Nanobody variants against a bacterial guanylate cyclase domain-containing protein

The site on this bacterial guanylate cyclase domain-containing protein mixes hydrophobic and charged side chains across helices and an N-terminal loop. A nanobody binding here has to shield greasy surface from water without burying charges that have no partner. All structures and outcomes below are computed, and none is measured in a lab.

Target sequence, possibly one domain of the protein: MTSMNEDIAKNIVFDKLLGENSIPVRLRTKSSFSMGEIKILYHALDFLIDFYQEKTEIPKKLALVFVDVYGAFSFREGMYDKKMLNELEDIGIELQDKATQLLS

Starting nanobody: EVQLVESGGGLVQPGRSLTLSCAASGFTSDIGYAGWYRQAPGKQRELVAAILEKNTDYADSVKGRFTISRDNAKNSIYLQMNSLRPEDTALYYCAATEVDDLFEEYWGQGTQVTVSS

Predicted starting complex, target first:
């Protein structure tokens, strides 16, 4: 089985969650993202959880990604339709759970 | 039925170039993680290059000489191999996942690259 490597996985997480073209920024500017991007992000995080499972340190930049990850996907009623708000909240919850696993 | 088929291998002189192609058929979603691997006689199979979206990584021994790329419209993955050396001689395999199931990896049968005078 080929596995993703740490460098690719970290860069995916940074691309998707941190910086000017990240999903949180796109949500604030009403730009689109795809569920394929979310699946790739989850896969990268799952790899990193396994990679760091026996380690006591992680890069500070990786930890920074999770400082407000739940809030990045939470919006007030009216900003998106109700179905979209629920989907975004579910993503935020899943990302927070993966962050907890990564930092545990 | 999902199939990955490699092509482009052959016998070449040191210093020359080859392009390997890997055509994916039967996928029901976009290509996810993909890579090229090689195995020389008596050695373990090693990752040569990997790609996920625009992010790539390479084995140290091929950095600066090999380039992985993908063409989503053709469901194909490529390996451009420049400045070939005898130690690049190996059976080269393409491997890839679908974005909808990133844990199920498919493999091709391999294409032989031989670099010799």
């Amino acid at each position: 089985m080929t596995s993703m490597n740490e460098d690719i996985a970290k860069n995916i997480v940074f691309d998707k969650l941190l910086g000017e073209n990240s999903i949180p920024v796109r949500l604030r500017t009403k730009s689109s993202f795809s569920m394929g991007e979310i699946k790739i992000l989850y896969h990268a995080l799952d790899f990193l959880i396994d990679f760091y499972q026996e380690k006591t340190e992680i890069p500070k930049k990786l930890a920074l990604v999770f400082v407000d990850v739940y809030g990045a996907f939470s919006f007030r009623e009216g900003m998106y339709d109700k179905k979209m708000l629920n989907e975004l909240e579910d993503i935020g919850i899943e990302l927070q759970d993966k962050a907890t696993q990564l930092l545990s | 039925e999902v199939q990955l088929v490699e092509s482009g291998g052959g016998l070449v002189q040191p210093g020359r170039s080859l392009t390997l192609s890997c055509a994916a058929s039967g996928f029901t979603s976009d290509i996810g993680y993909a890579g090229w691997y090689r195995q020389a006689p008596g050695k373990q199979r090693e990752l040569v290059a990997a790609i996920l979206e625009k992010n790539t990584d390479y084995a140290d021994s091929v950095k600066g000489r090999f380039t992985i790329s993908r063409d989503n419209a053709k469901n194909s993955i490529y390996l451009q191999m420049n400045s070939l050396r005898p130690e690049d001689t190996a059976l080269y395999y393409c491997a890839a996942t679908e974005v909808d199931d990133l844990f199920e990896e498919y493999w091709g049968q391999g294409t032989q690259v031989t670099v010799s005078s």

Numbering is sequential along each chain and follows no antibody scheme. Mutations are always in the binder. Each mutant is made from and compared with the reference, the best design so far, and its mutations are kept only if it becomes the new reference.

Tyr33Met, in CDR1, comes out far ahead in the prediction and becomes the reference. The starting nanobody cannot be placed reliably on the target, whereas Met33 rests against target Ser3, Met4 and Ile8. A flexible, nonpolar chain probably fits where a rigid ring does not.

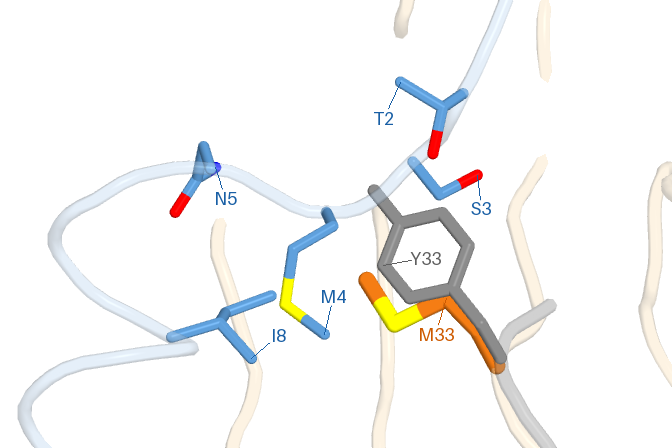
Tyr33Met, with the old side chain in gray, the new one in orange, and target Thr2, Ser3, Met4, Asn5 and Ile8 in blue. Dashes in these pictures mark polar contacts in a single prediction; only those that persist from model to model count as bonds in the text.

With Gly35Ala/Leu52Ile/Val99Tyr/Glu105Phe, predicted binding is greatly reduced, and no dependable complex emerges. In the reference, binder Leu52 and Val99 both meet target Ile40, and Glu105 hydrogen-bonds to target Thr2 and Ser3. Several contact points change at once, so no single mutation can be blamed.

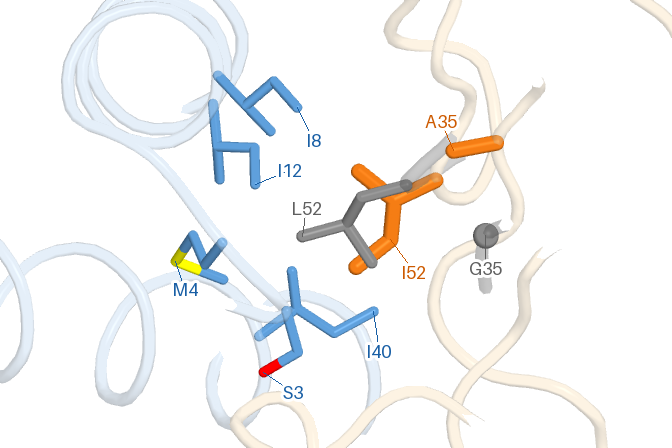
Leu52Ile and Gly35Ala with target Ser3, Met4, Ile8, Ile12 and Ile40.

Met33Thr comes out behind in the prediction. The nanobody adopts a different pose, and position 33 gives up target Ser3, Met4 and Ile8 for glancing contact with target Phe33 and Met35. Threonine may be too short and polar to stand in for methionine.

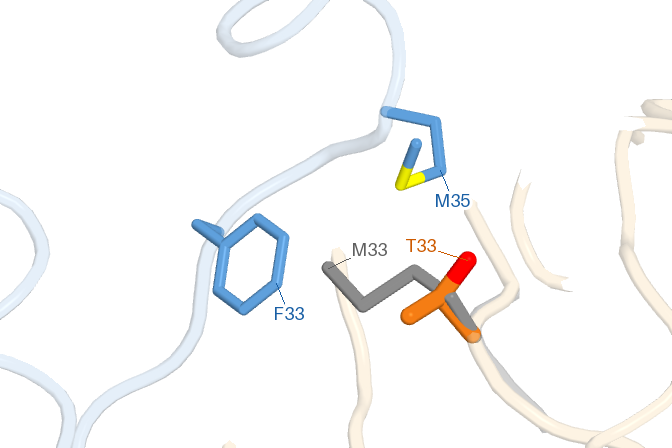
Met33Thr near target Phe33 and Met35, with the old binder laid onto the new pose.

Ala50Asp/Glu53Gln/Leu102Ser/Glu105Leu falls far behind in the prediction, with no trustworthy placement. The set removes the charge that pairs with target Lys16, the leucine lying on target Ile40 and His43, and a hydrogen-bonding partner of the target's N-terminal loop. It also adds a charge near target Ile8. Any of these could contribute.

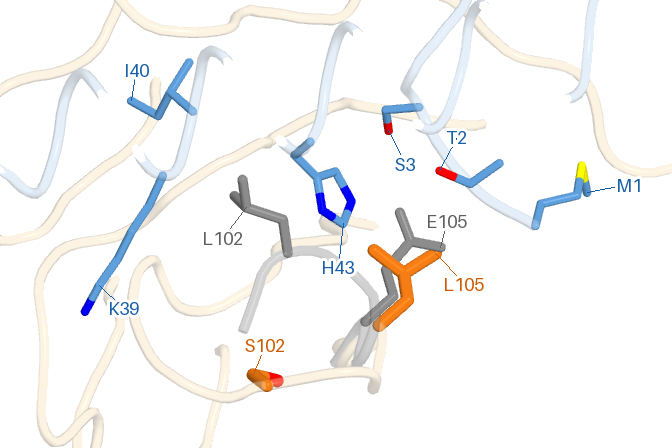
Leu102Ser and Glu105Leu, laid onto the earlier pose, with target Met1, Thr2, Ser3, Lys39, Ile40 and His43.

Asn55Tyr, in CDR2, reduces predicted binding. Like the asparagine, the tyrosine touches target Asn11 and hydrogen-bonds to target Asp15, and it also reaches target Ile12. However, binder Met33 and Leu52 both lose target Ile8, suggesting that the ring gains its contacts at their expense.

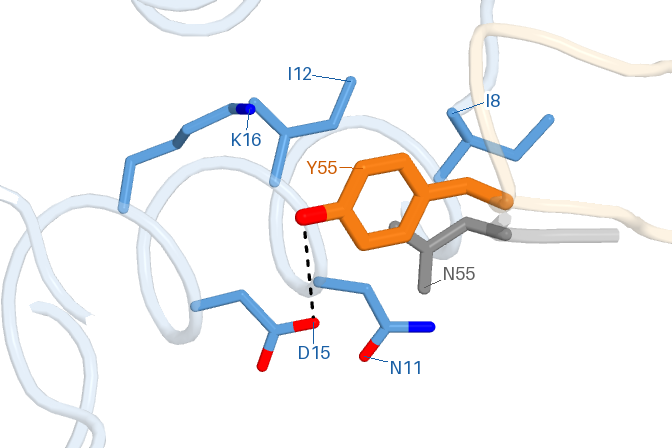
Asn55Tyr beside target Ile8, Asn11, Ile12, Asp15 and Lys16.

Leu52Val, in CDR2, improves predicted binding and is carried forward. Leucine touches target Met4, Ile8, Ile12 and Ile40, while valine keeps only Ile8 and Ile12. Elsewhere, binder Met33 trades target Ser3 and Ile8 for His43, and binder Val99 gains target Gly36. The smaller side chain may let the surrounding loops settle more comfortably.

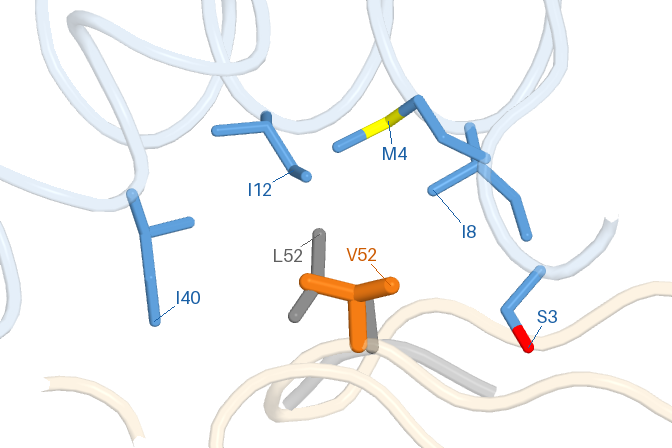
Leu52Val among target Ser3, Met4, Ile8, Ile12 and Ile40.

For Leu102Tyr, in CDR3, predicted binding is sharply reduced. The tyrosine retains target Ile40 and His43 and adds Lys39, while binder Phe103 loses its contact with target His43. The larger, more polar ring may fit poorly, but the contacts do not explain the size of the drop.

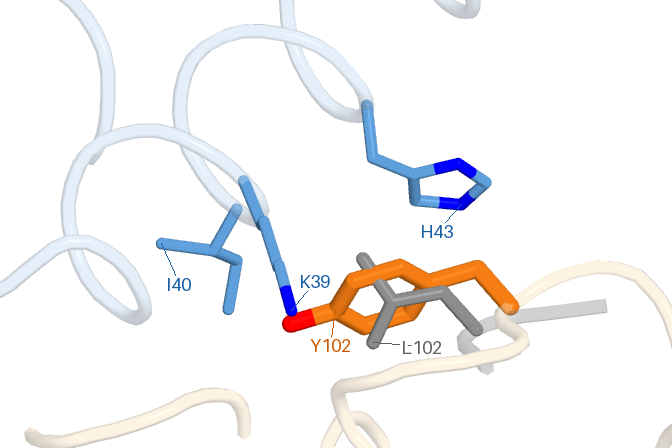
Leu102Tyr with target Lys39, Ile40 and His43.

Asp100Gly, also in CDR3, lands behind the reference in the prediction. The salt bridge to target Lys39 gives way to a faint contact, and binder Val99 loses target Ile40. Glycine offers the lysine no side chain and may also loosen the loop.

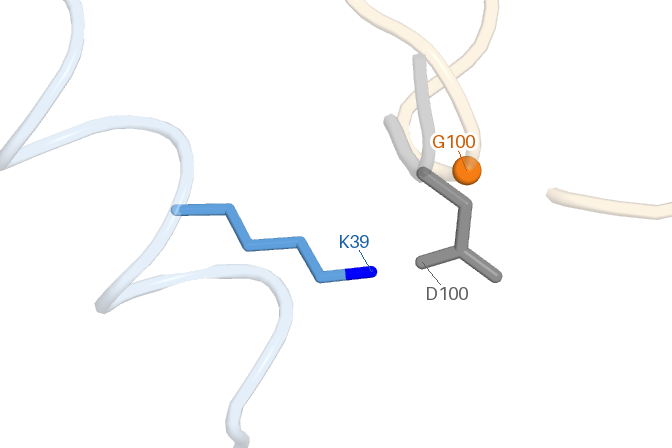
Asp100Gly next to target Lys39.

Asn55Tyr/Asp57Asn/Leu102Phe/Glu104Pro comes out far behind in the prediction. Tyr55 adds contact with target Ile8 and Ile12, and Phe102 with target Lys39. Asn57 removes a like-charge approach to target Asp7 but loses the hydrogen bond to target Asn5. Position 104 has no lasting contact either way, though proline could reshape CDR3. The extra packing evidently does not offset the combined cost.

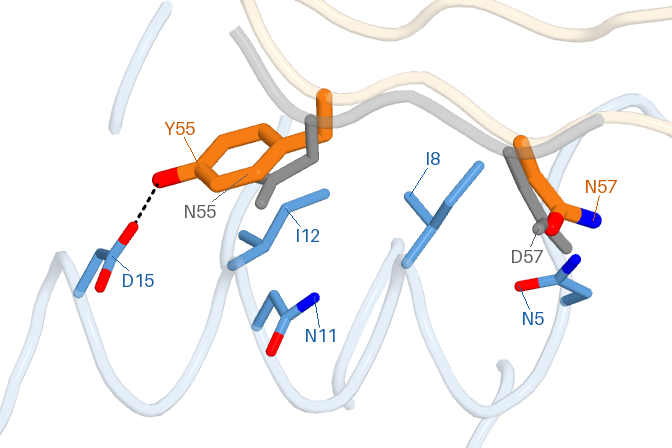
Asn55Tyr and Asp57Asn with target Asn5, Ile8, Asn11, Ile12 and Asp15.

Glu53Gln/Asp57Asn/Val99Ser/Asp100Leu greatly reduces predicted binding and leaves the pose uncertain. The acids that pair with target Lys16 and Lys39 are both gone, as is the valine against target Gly36 and Ile40. Losing charge pairing and nonpolar packing together is a plausible cause.

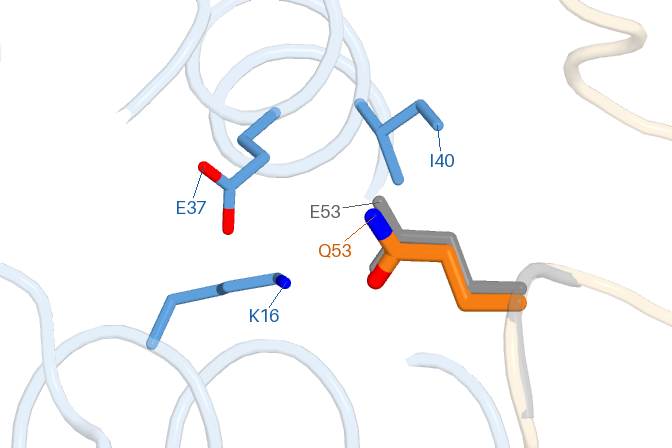
Glu53Gln with target Lys16, Glu37 and Ile40.

With Val99Glu, in CDR3, predicted binding is reduced. Glutamate stays against target Gly36 but loses Ile40, a hydrophobic neighbor that probably suits valine better than a carboxylate. New contacts from binder Asp57 to target Asn5 and from binder Glu105 to the backbone of target Met1 do not compensate.

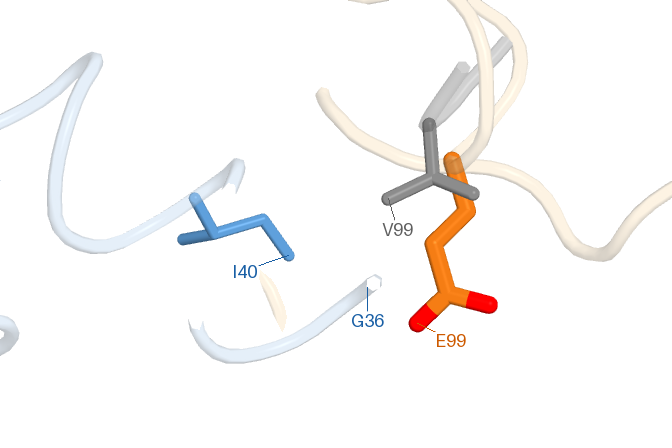
Val99Glu beside target Gly36 and Ile40.

Gly35Tyr, in CDR1, trails the reference in the prediction. Glycine only grazes target Ser3 and tyrosine presses against it, but binder Met33 loses target Met4 and binder Ala50 loses target Ser3. The ring appears to displace existing packing.

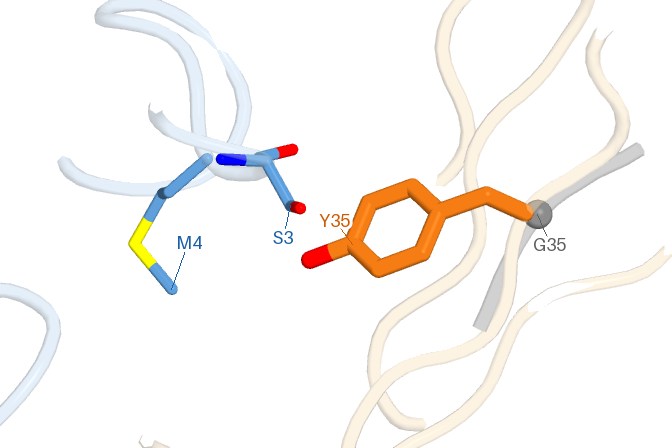
Gly35Tyr with target Ser3 and Met4.

Met33Glu/Glu53Lys/Val99Trp/Leu102His puts the design far behind in the prediction, without a reliable binding geometry. Judging from the reference, Lys53 would face target Lys16 and turn attraction into repulsion. The other mutations put charge, bulk or polarity at nonpolar contacts, and the effects cannot be separated.

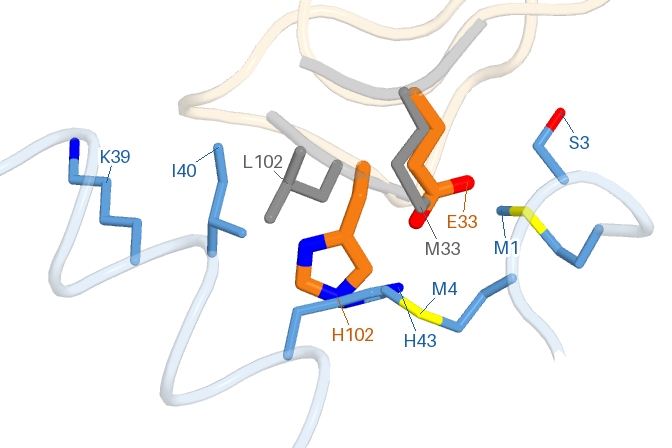
Leu102His and Met33Glu, laid onto the earlier pose, with target Met1, Ser3, Met4, Lys39, Ile40 and His43.

For Asp57Phe/Val99Ala/Asp100Arg/Phe103Tyr, predicted binding is much reduced, and the nanobody finds no convincing position. Phe57 cannot make the side-chain hydrogen bond to target Asn5, Ala99 offers target Ile40 less surface, and Arg100 would bring a positive charge toward target Lys39. Each is a possible cause.

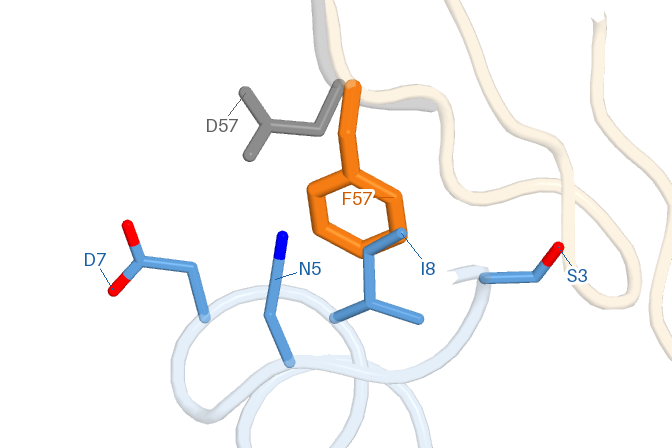
Asp57Phe, laid onto the earlier pose, with target Ser3, Asn5, Asp7 and Ile8.

Asn55Tyr/Val99Glu/Asp101Asn/Leu102Phe ends up far behind in the prediction. Tyr55 keeps the hydrogen bond to target Asp15 and Phe102 keeps target Ile40 and His43, but position 99 loses target Gly36 and Ile40, and binder Phe103 leaves target His43. Position 101 has no stable contact before or after. Asn55Tyr and Val99Glu are each unfavorable alone, so their costs may add up.

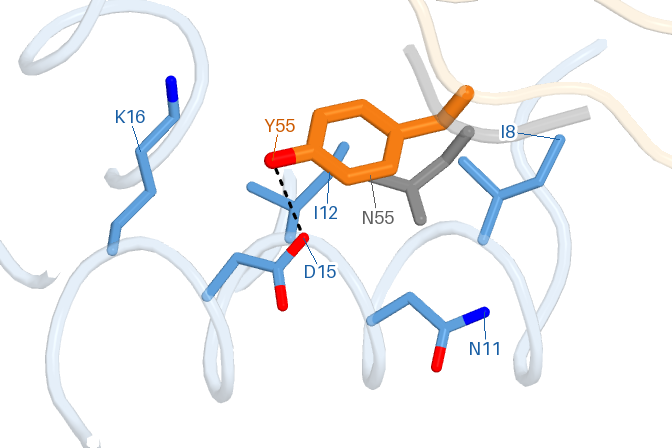
Asn55Tyr with target Ile8, Asn11, Ile12, Asp15 and Lys16.

Met33His reduces predicted binding. Histidine keeps the contact with target Met4 and hydrogen-bonds to target Ser3 and His43, while binder Leu47 gains target Met1. The new bonds may not repay the cost of taking a polar ring out of water.

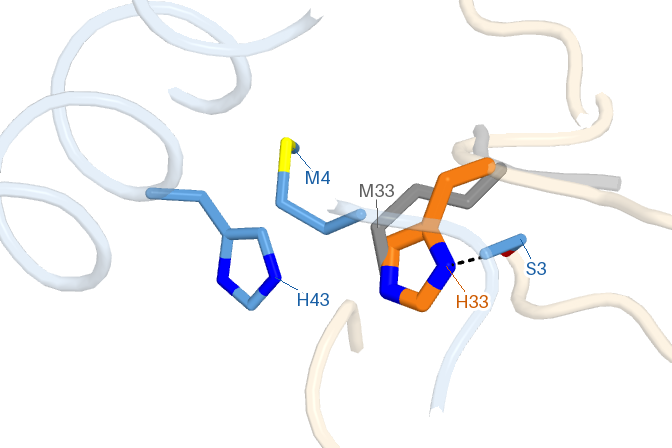
Met33His among target Ser3, Met4 and His43.

Glu53Ser, in CDR2, comes out behind in the prediction. The salt bridge with target Lys16 becomes a hydrogen bond, and contact with target Ile40 disappears. Those interactions seem to be worth more than relief from the nearby negative charge of target Glu37.

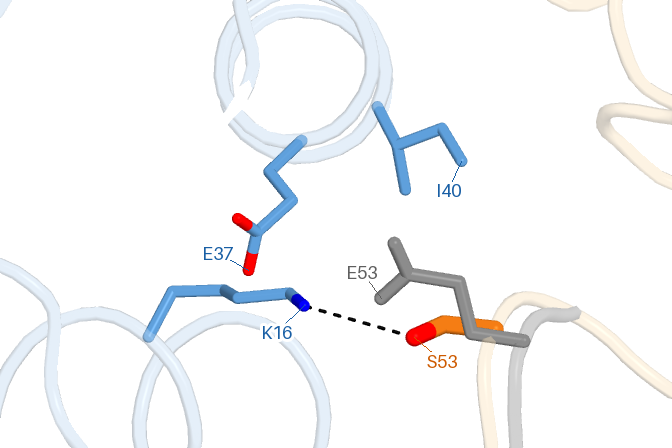
Glu53Ser beside target Lys16, Glu37 and Ile40.

Asn55Phe/Asp100Tyr/Phe103Ser/Glu104Tyr comes out ahead in the prediction and becomes the reference. Phe55 gives up the hydrogen bond to target Asp15 and lies across target Ile8, Asn11, Ile12 and Asp15, while binder Lys54 gains a salt bridge to that aspartate and binder Glu53 comes close to its like charge. Tyr100 exchanges a salt bridge for packing against target Met35, Gly36 and Lys39, plus a hydrogen bond to the Gly36 backbone. Ser103 loses target His43, and position 104 still has no lasting contact. Broader coverage by the rings at 55 and 100 is a plausible explanation, but none of these mutations is tested alone.

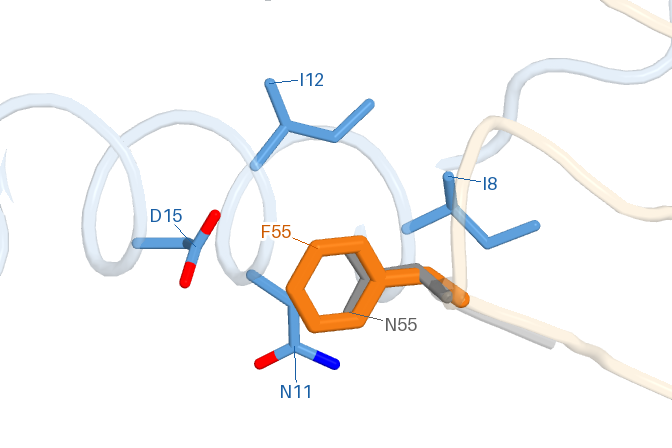
Asn55Phe with target Ile8, Asn11, Ile12 and Asp15.

The best design overall carries Tyr33Met/Leu52Val/Asn55Phe/Asp100Tyr/Phe103Ser/Glu104Tyr. It is far ahead of the start in the prediction, and its interface is modelled with confidence.

Final nanobody: EVQLVESGGGLVQPGRSLTLSCAASGFTSDIGMAGWYRQAPGKQRELVAAIVEKFTDYADSVKGRFTISRDNAKNSIYLQMNSLRPEDTALYYCAATEVYDLSYEYWGQGTQVTVSS

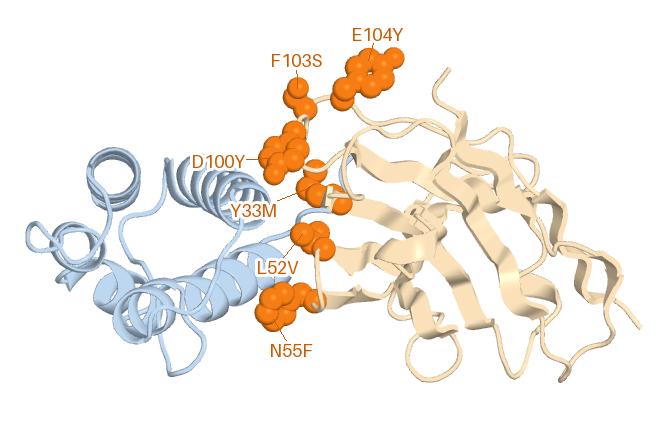
The whole final complex, with the target in pale blue, the binder in pale orange and side chains that differ from the start as orange spheres.

Against this target, the predictions favor a center of modestly sized, nonpolar binder side chains: Met33 on target Met4 and His43, Val52 on target Ile8, Ile12 and Ile40, and Val99 and Leu102 around target Ile40. Around that center they favor Glu53 paired with target Lys16. The best design also has Lys54 opposite target Asp15, Asp57 hydrogen-bonded to target Asn5, and framework Tyr37, Arg45 and Trp107 around target Met1. Binder position 100 appears to need a side chain that engages target Lys39, by charge or by packing, with Tyr100 and Phe55 supported only as part of a combination.

The predictions disfavor tyrosine at binder positions 33, 35, 55 and 102, polar replacements for Met33, a negative charge at 99, and trimming position 53 to serine or 100 to glycine. Added contacts alone are a poor guide, since several mutants gain them while other binder residues lose theirs.